Scientist: The target is a DUF4160 domain-containing protein from Pseudomonadota: MVTTARFDDVRVVIYSNDHRPCHVHVMNWEHEAVFHLRCPEGPPQLRINYGFTYRRLKLLCALLTEDLAYQCQQWKEIHGDFD

The starting nanobody, numbered sequentially, is: DVQLVESGGGLVQPGGSLRLSCAYSGSDSNIQFMDWYRQAPGKERELVAGILLFEDPSADSTNYADSVKGRFTISRDSAKNTVYLQMNSLKPEDTAVYYCNAFKLGKGSASDYWGQGTQVTVSS

Structure prediction before any mutation:
Amino acid sequence: MVTTARFDDVRVVIYSNDHRPCHVHVMNWEHEAVFHLRCPEGPPQLRINYGFTYRRLKLLCALLTEDLAYQCQQWKEIHGDFD
Amino acid sequence: DVQLVESGGGLVQPGGSLRLSCAYSGSDSNIQFMDWYRQAPGKERELVAGILLFEDPSADSTNYADSVKGRFTISRDSAKNTVYLQMNSLKPEDTAVYYCNAFKLGKGSASDYWGQGTQVTVSS
């Protein structure tokens, strides 16, 4: 598992043993969400949500959109390809 | 840019129903969050209901303000690029201008887009 970003109580994670298509896990001690990055163009799309509020998901999606190029590069370094 | 057009507002008696529509269009229709807000005279604009749009519409996720849960239902018709707000058991407190909002994600930023609003009046 690779932590690719941190925001307040939330970290963004790529698992080395995960499956395509390109995605990230966003988590804190209590909640988790999975976003398809849709590399390289995006925008990220929510796939699964465990406990984050609607307003929090909007913020997370916006933050991932701003950081998309870096997140896609990290995925490619770990998995070799986007899909 | 996204363009939003609300319709379906009007005057209704307490206990009645209305269905609001928000048609959306624009150069890039990759919109994932659509909301209804309302604003009564002298009050701040408040979120009423929101819908998170998935590629598969059966997976759509909805959110409601406590004051409208059980009475209002947000939904969409992806073939018509339209989001609906079904408002049942209307109360005088629901009187407001209702606004459709789209939250669009783009390179380097996220932007809110607003319609012009549609008046809902609940009065005997």

How does it sit?

Colleague: Its CDR1 lies against target Pro43 to Gln45, and CDR2 meets the strand from Gln45 to Arg47. Binder Phe33, Asp35, Phe103 and Leu105 face the target helix bearing Tyr54, Lys58 and Cys61. All structures and outcomes here are computed, and none has been checked by experiment.

Scientist: The first trial is L52Y, where the CDR2 leucine rests against target Leu46. What happens?

Colleague: Predicted affinity is higher, making this the incumbent, the design to beat. Tyrosine keeps that contact and adds a hydrogen bond to Leu46's backbone, which may explain the gain.

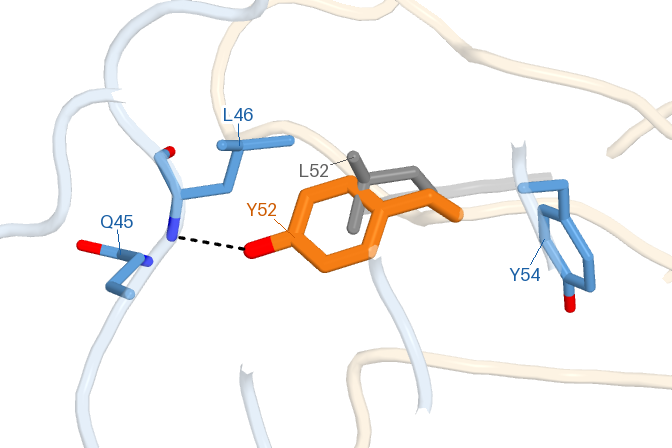
L52Y beside target Gln45, Leu46 and Tyr54, with the old side chain gray, the new orange and the target blue. The close-ups each come from a single predicted structure, whose polar contacts are dashed; a bond that most other predictions lack is treated as absent in the text.

Scientist: And F54A? That CDR2 phenylalanine only grazes target Leu46 and Arg47.

Colleague: The swap stays, with higher predicted affinity. Alanine nestles against Leu46, and binder Tyr52 now reaches target Phe35, Tyr54 and Leu57. Removing the ring probably lets the loop settle, although two contacts elsewhere disappear.

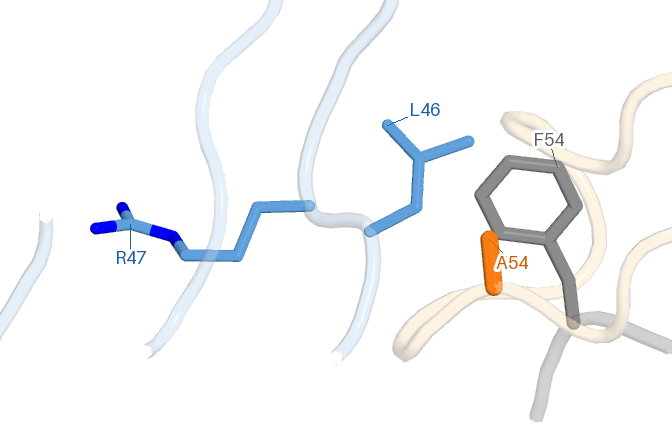
F54A with target Leu46 and Arg47.

Scientist: What about N30H with L105Q? Asn30 in CDR1 touches target Pro43, and Leu105 in CDR3 touches target Cys61 and Ala62.

Colleague: Predicted affinity is far lower, and the binder cannot be placed reliably. Polar glutamine may suit that nonpolar patch poorly, but either swap could be responsible.

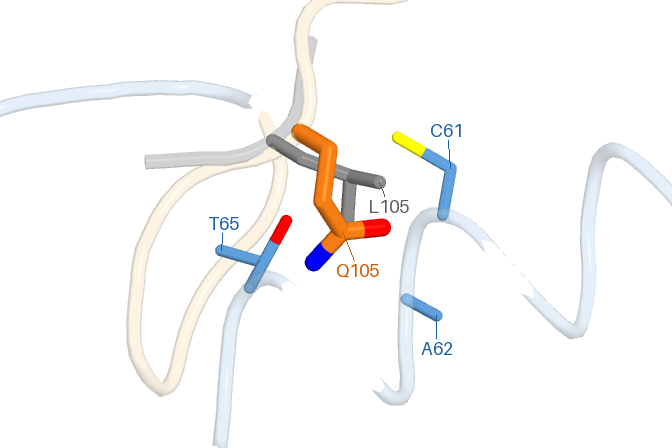
L105Q with target Cys61, Ala62 and Thr65.

Scientist: I51L alters a CDR2 residue that just brushes target Tyr54.

Colleague: It gives much lower predicted affinity. Its backbone hydrogen-bonds to Tyr54, while binder Glu55 loses contact with target Arg47. That hardly explains so large a drop; perhaps isoleucine's branching supports the loop.

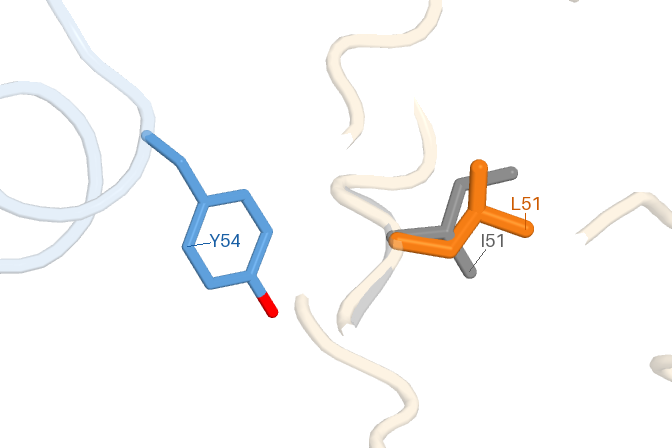
I51L with target Tyr54.

Scientist: Take Q32K, A54D and F103W together. Gln32 hydrogen-bonds to target Pro44's backbone and touches Gln45, Ala54 meets target Leu46, and Phe103 meets target Lys58.

Colleague: Predicted affinity ends up far lower, and the binder shifts. Lys32 approaches the like charge of target Arg38, Asp54 gives up Leu46, and binder Tyr52 loses three contacts. Trp103 adds target Ala62. Repulsion and lost packing are plausible causes, though no swap is isolated.

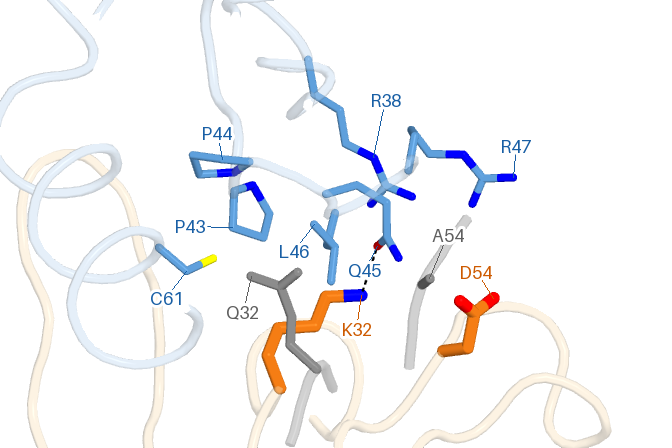
Q32K and A54D with target Arg38, Pro43 through Arg47, and Cys61.

Scientist: How about N30D with E55R? Asn30 touches target Pro43. Glu55 in CDR2 hydrogen-bonds to target His36, contacts Gln45 and Arg47, and pairs backbones with Leu46.

Colleague: The pair leaves predicted affinity much lower. Asp30 keeps Pro43, but Arg55 trades the His36 and Leu46 bonds for one to Gln45 and sits near target Arg38. Reversing the charge beside two target arginines is the likelier problem.

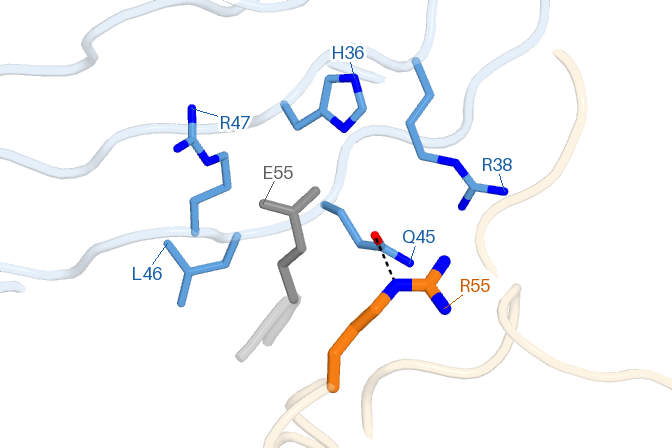
E55R with target His36, Arg38, Gln45, Leu46 and Arg47.

Scientist: Next come S29R and Y52I. Ser29 in CDR1 has no consistent partner. Tyr52 touches target Phe35, Leu46, Tyr54, Leu57 and Cys61, and bonds to Leu46's backbone.

Colleague: With higher predicted affinity, this becomes the incumbent. Arg29 hydrogen-bonds to target Gly42's backbone and, through its own backbone, to Arg38, despite their like charges. Ile52 retains Leu46, Tyr54 and Leu57. Either swap may help, and tyrosine's hydrogen bond appears dispensable here.

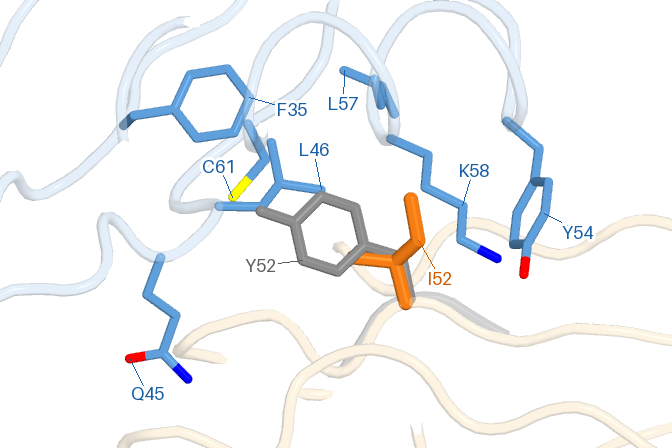
Y52I with target Phe35, Leu46, Tyr54, Leu57 and Cys61 among its neighbors.

Scientist: Then R29Y with F33V? Arg29 holds target Arg38 and Gly42, while Phe33 in CDR1 lies against target Lys58 and Cys61.

Colleague: Predicted affinity is about the same, so the incumbent stands. Tyr29 finds no lasting partner and Val33 keeps only Lys58. New backbone hydrogen bonds from binder Ile51 and Ala54 may compensate.

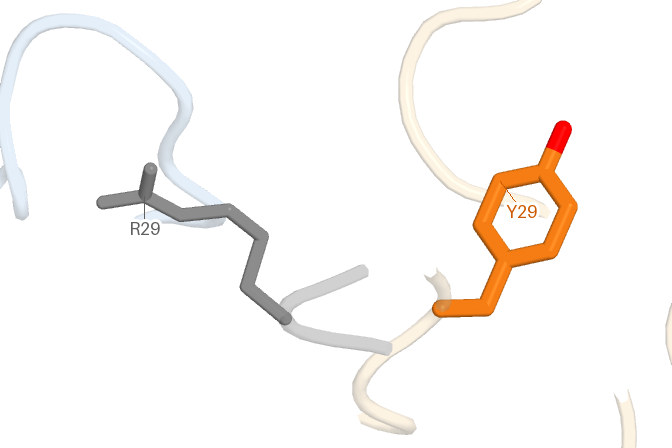
R29Y, with the old binder overlaid on the new pose and no target residue close enough to draw.

Scientist: Consider F33Q, I52L and G108K. Phe33 touches target Lys58 and Cys61, Ile52 touches target Leu46, Tyr54 and Leu57, and Gly108 in CDR3 skims target Glu66.

Colleague: Far lower predicted affinity results, without a trustworthy pose. Glutamine might weaken the nonpolar contact, or losing glycine might strain CDR3, but the effects cannot be separated.

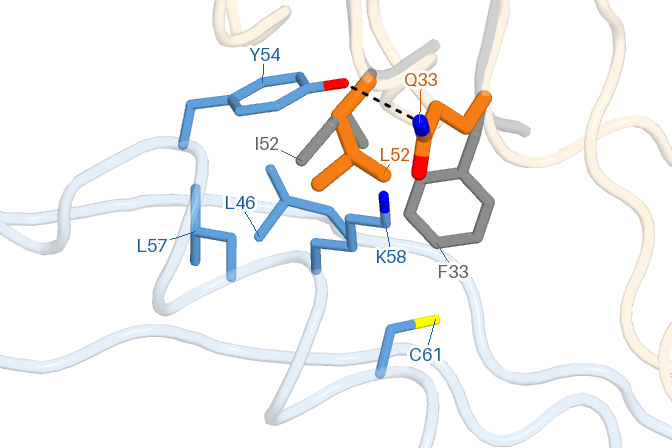
I52L and F33Q with target Leu46, Tyr54, Leu57, Lys58 and Cys61.

Scientist: And R29Y with F33I, replacing those same partners of target Arg38, Gly42, Lys58 and Cys61?

Colleague: Predicted affinity is essentially unchanged, and neither swap is kept. Tyr29 again sits idle, while Ile33 and binder Ile52 both touch Lys58. A smaller hydrophobe at 33 seems tolerable, at least alongside Tyr29.

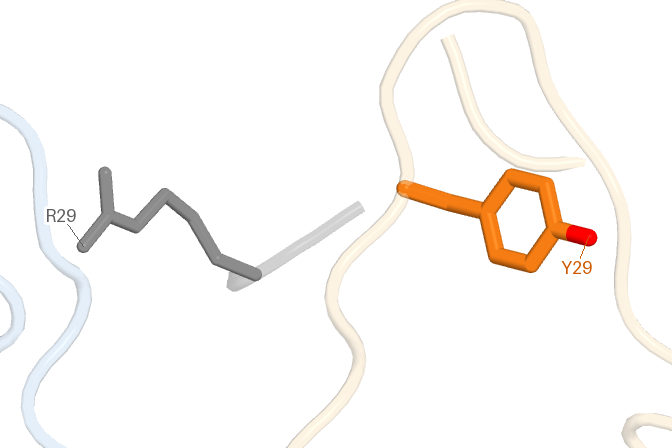
R29Y, with the previous binder superposed on the new pose and no target residue within drawing range.

Scientist: What of N30H, F33Y and I51S? Asn30 meets target Pro43, Phe33 meets Lys58 and Cys61, and Ile51 lightly touches Tyr54.

Colleague: Together they give lower predicted affinity. His30 hydrogen-bonds to target Arg38, but binder Arg29 lets go of it. Tyr33 loses Cys61, and Ser51's backbone bonds to Tyr54. Since the leucine trial also fares poorly, losing Ile51 may contribute.

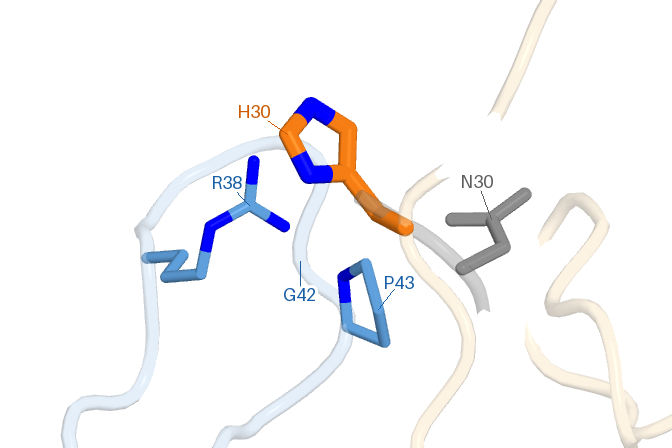
N30H with target Arg38, Gly42 and Pro43.

Scientist: E55D shortens a side chain that bonds to target His36, touches Gln45 and forms a salt bridge with Arg47.

Colleague: Predicted affinity comes out lower. Aspartate keeps the His36 bond and the backbone pairing with target Leu46, but loses Gln45 and the salt bridge. Reach apparently matters as well as charge.

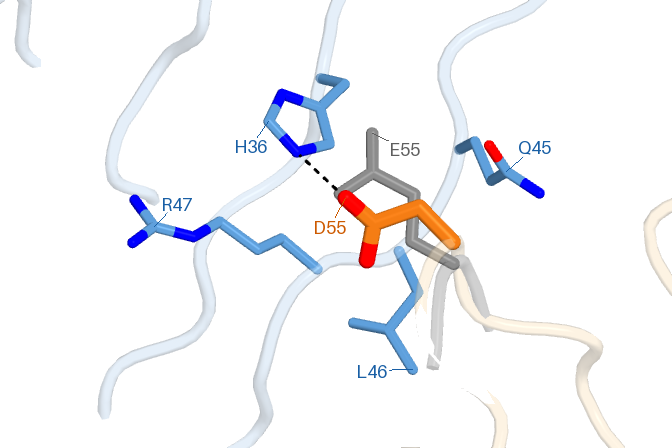
E55D with target His36, Gln45, Leu46 and Arg47.

Scientist: How do F33S and L53T fare? Phe33 contacts target Lys58 and Cys61, and Leu53 in CDR2 bonds through its backbone to target Gln45.

Colleague: They lead to lower predicted affinity. Ser33 keeps only Lys58, Thr53 loses its bond, and binder Arg29 leaves target Arg38. Every trial with a more polar residue at 33 has lost ground, suggesting a hydrophobic preference, though always with other swaps present.

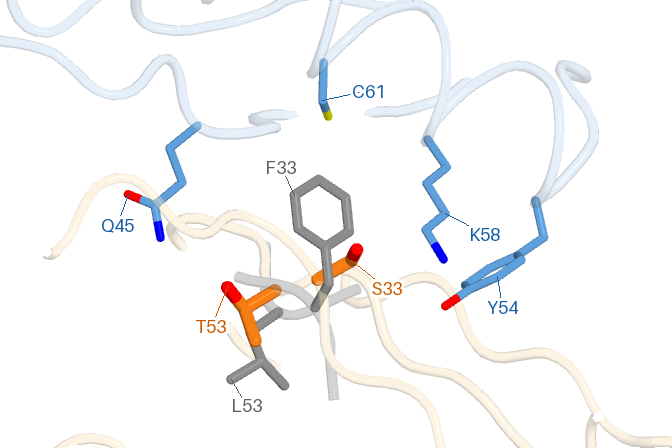
F33S and L53T with target Gln45, Tyr54, Lys58 and Cys61.

Scientist: And A59V with G106D? Ala59 in CDR2 brushes target Leu46, Arg47 and Ile48; Gly106 in CDR3 brushes target Thr65 and Glu66.

Colleague: Here predicted affinity is lower. Both new residues remain peripheral, so the contacts explain little. Aspartate near Glu66 could be repelled.

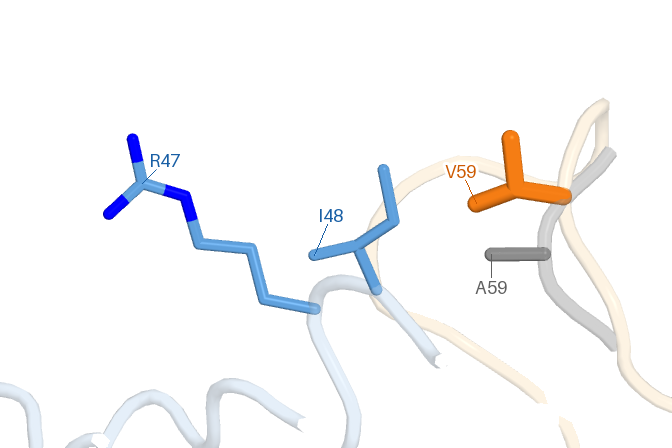
A59V with target Arg47 and Ile48.

Scientist: What about N30Y with Q32V? Asn30 touches target Pro43, and Gln32 hydrogen-bonds to the backbones of target Pro44 and Gln45.

Colleague: Higher predicted affinity makes this the incumbent. Tyr30 rests on Pro43, while Val32 gives up those bonds and makes only faint contact. Binder Ile51 and Ala54 gain backbone bonds, but so do they in weaker designs. An aromatic ring against proline may help, though the credit is uncertain.

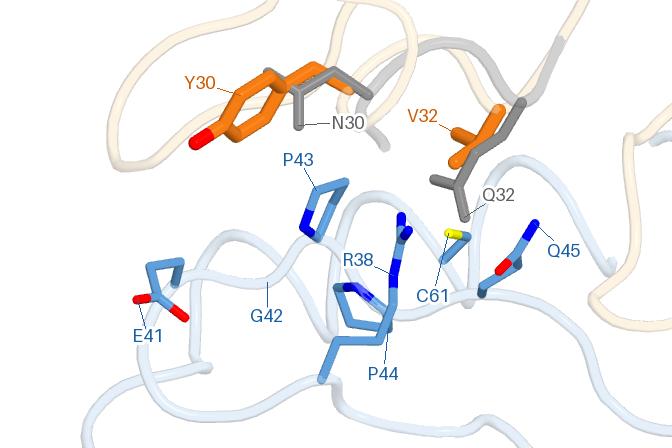
Q32V and N30Y with target Arg38, Glu41 through Gln45, and Cys61.

Scientist: Now L53F, G106R and A110V. Leu53's backbone bonds to target Gln45, Gly106 grazes target Thr65, and Ala110 in CDR3 has no regular contact.

Colleague: Predicted affinity is higher, and all three are kept. Phe53 preserves the backbone bond, while Arg106 and Val110 lie at the edge of target Glu66. Binder Lys107 now touches Glu66, and binder Gly108's backbone hydrogen-bonds to it. The added positive charge may draw CDR3 closer, but no swap is tested alone.

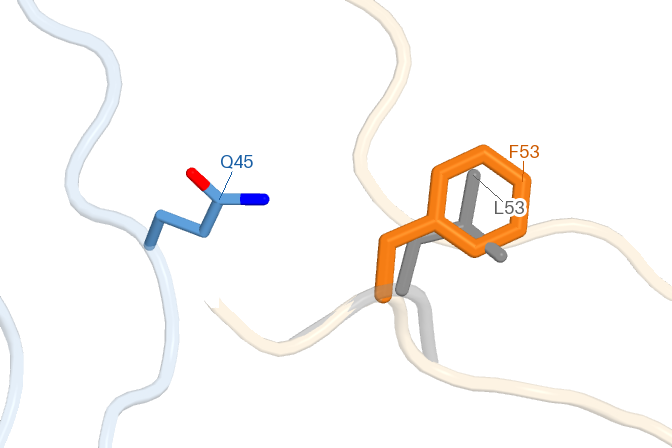
L53F with target Gln45.

Scientist: Which design is best overall?

Colleague: That last one, with a confidently modelled interface and far higher predicted affinity than the start. It carries S29R, N30Y, Q32V, Y52I, L53F, F54A, G106R and A110V: DVQLVESGGGLVQPGGSLRLSCAYSGSDRYIVFMDWYRQAPGKERELVAGIIFAEDPSADSTNYADSVKGRFTISRDSAKNTVYLQMNSLKPEDTAVYYCNAFKLRKGSVSDYWGQGTQVTVSS

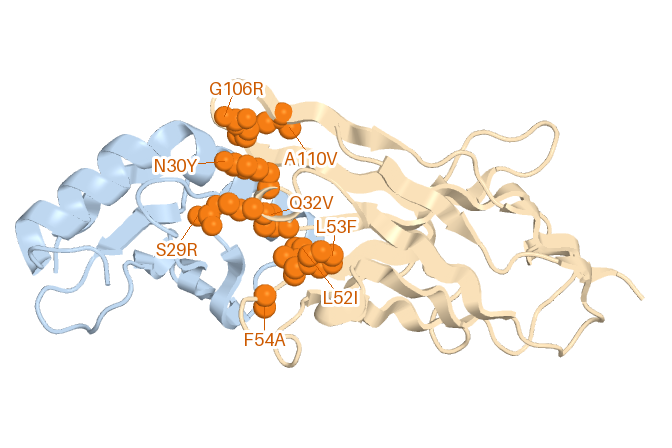
The final complex, target pale blue and binder pale orange, with side chains that differ from the start as orange spheres.

Scientist: So what does this target want?

Colleague: The predictions favor a CDR2 that hydrogen-bonds along the target's Gln45 to Arg47 strand. That means isoleucine at binder position 51, a hydrophobe at 52 against target Leu46, Tyr54 and Leu57, a small residue at 54, and glutamate at 55 reaching target His36 and Arg47.

On the target helix, they favor hydrophobes at binder positions 33 and 105. Binder Asp35 bonds to target Tyr54 and Lys58, though it is never varied. Binder Arg29, Tyr30 and a positively charged CDR3 near target Glu66 have support only in combinations.

The predictions argue against replacing binder Ile51, restoring the ring at 54, or shortening Glu55. More tentatively, they disfavor positive charge at 32 or 55, acid at 54 or 106, and polar residues at 33 or 105.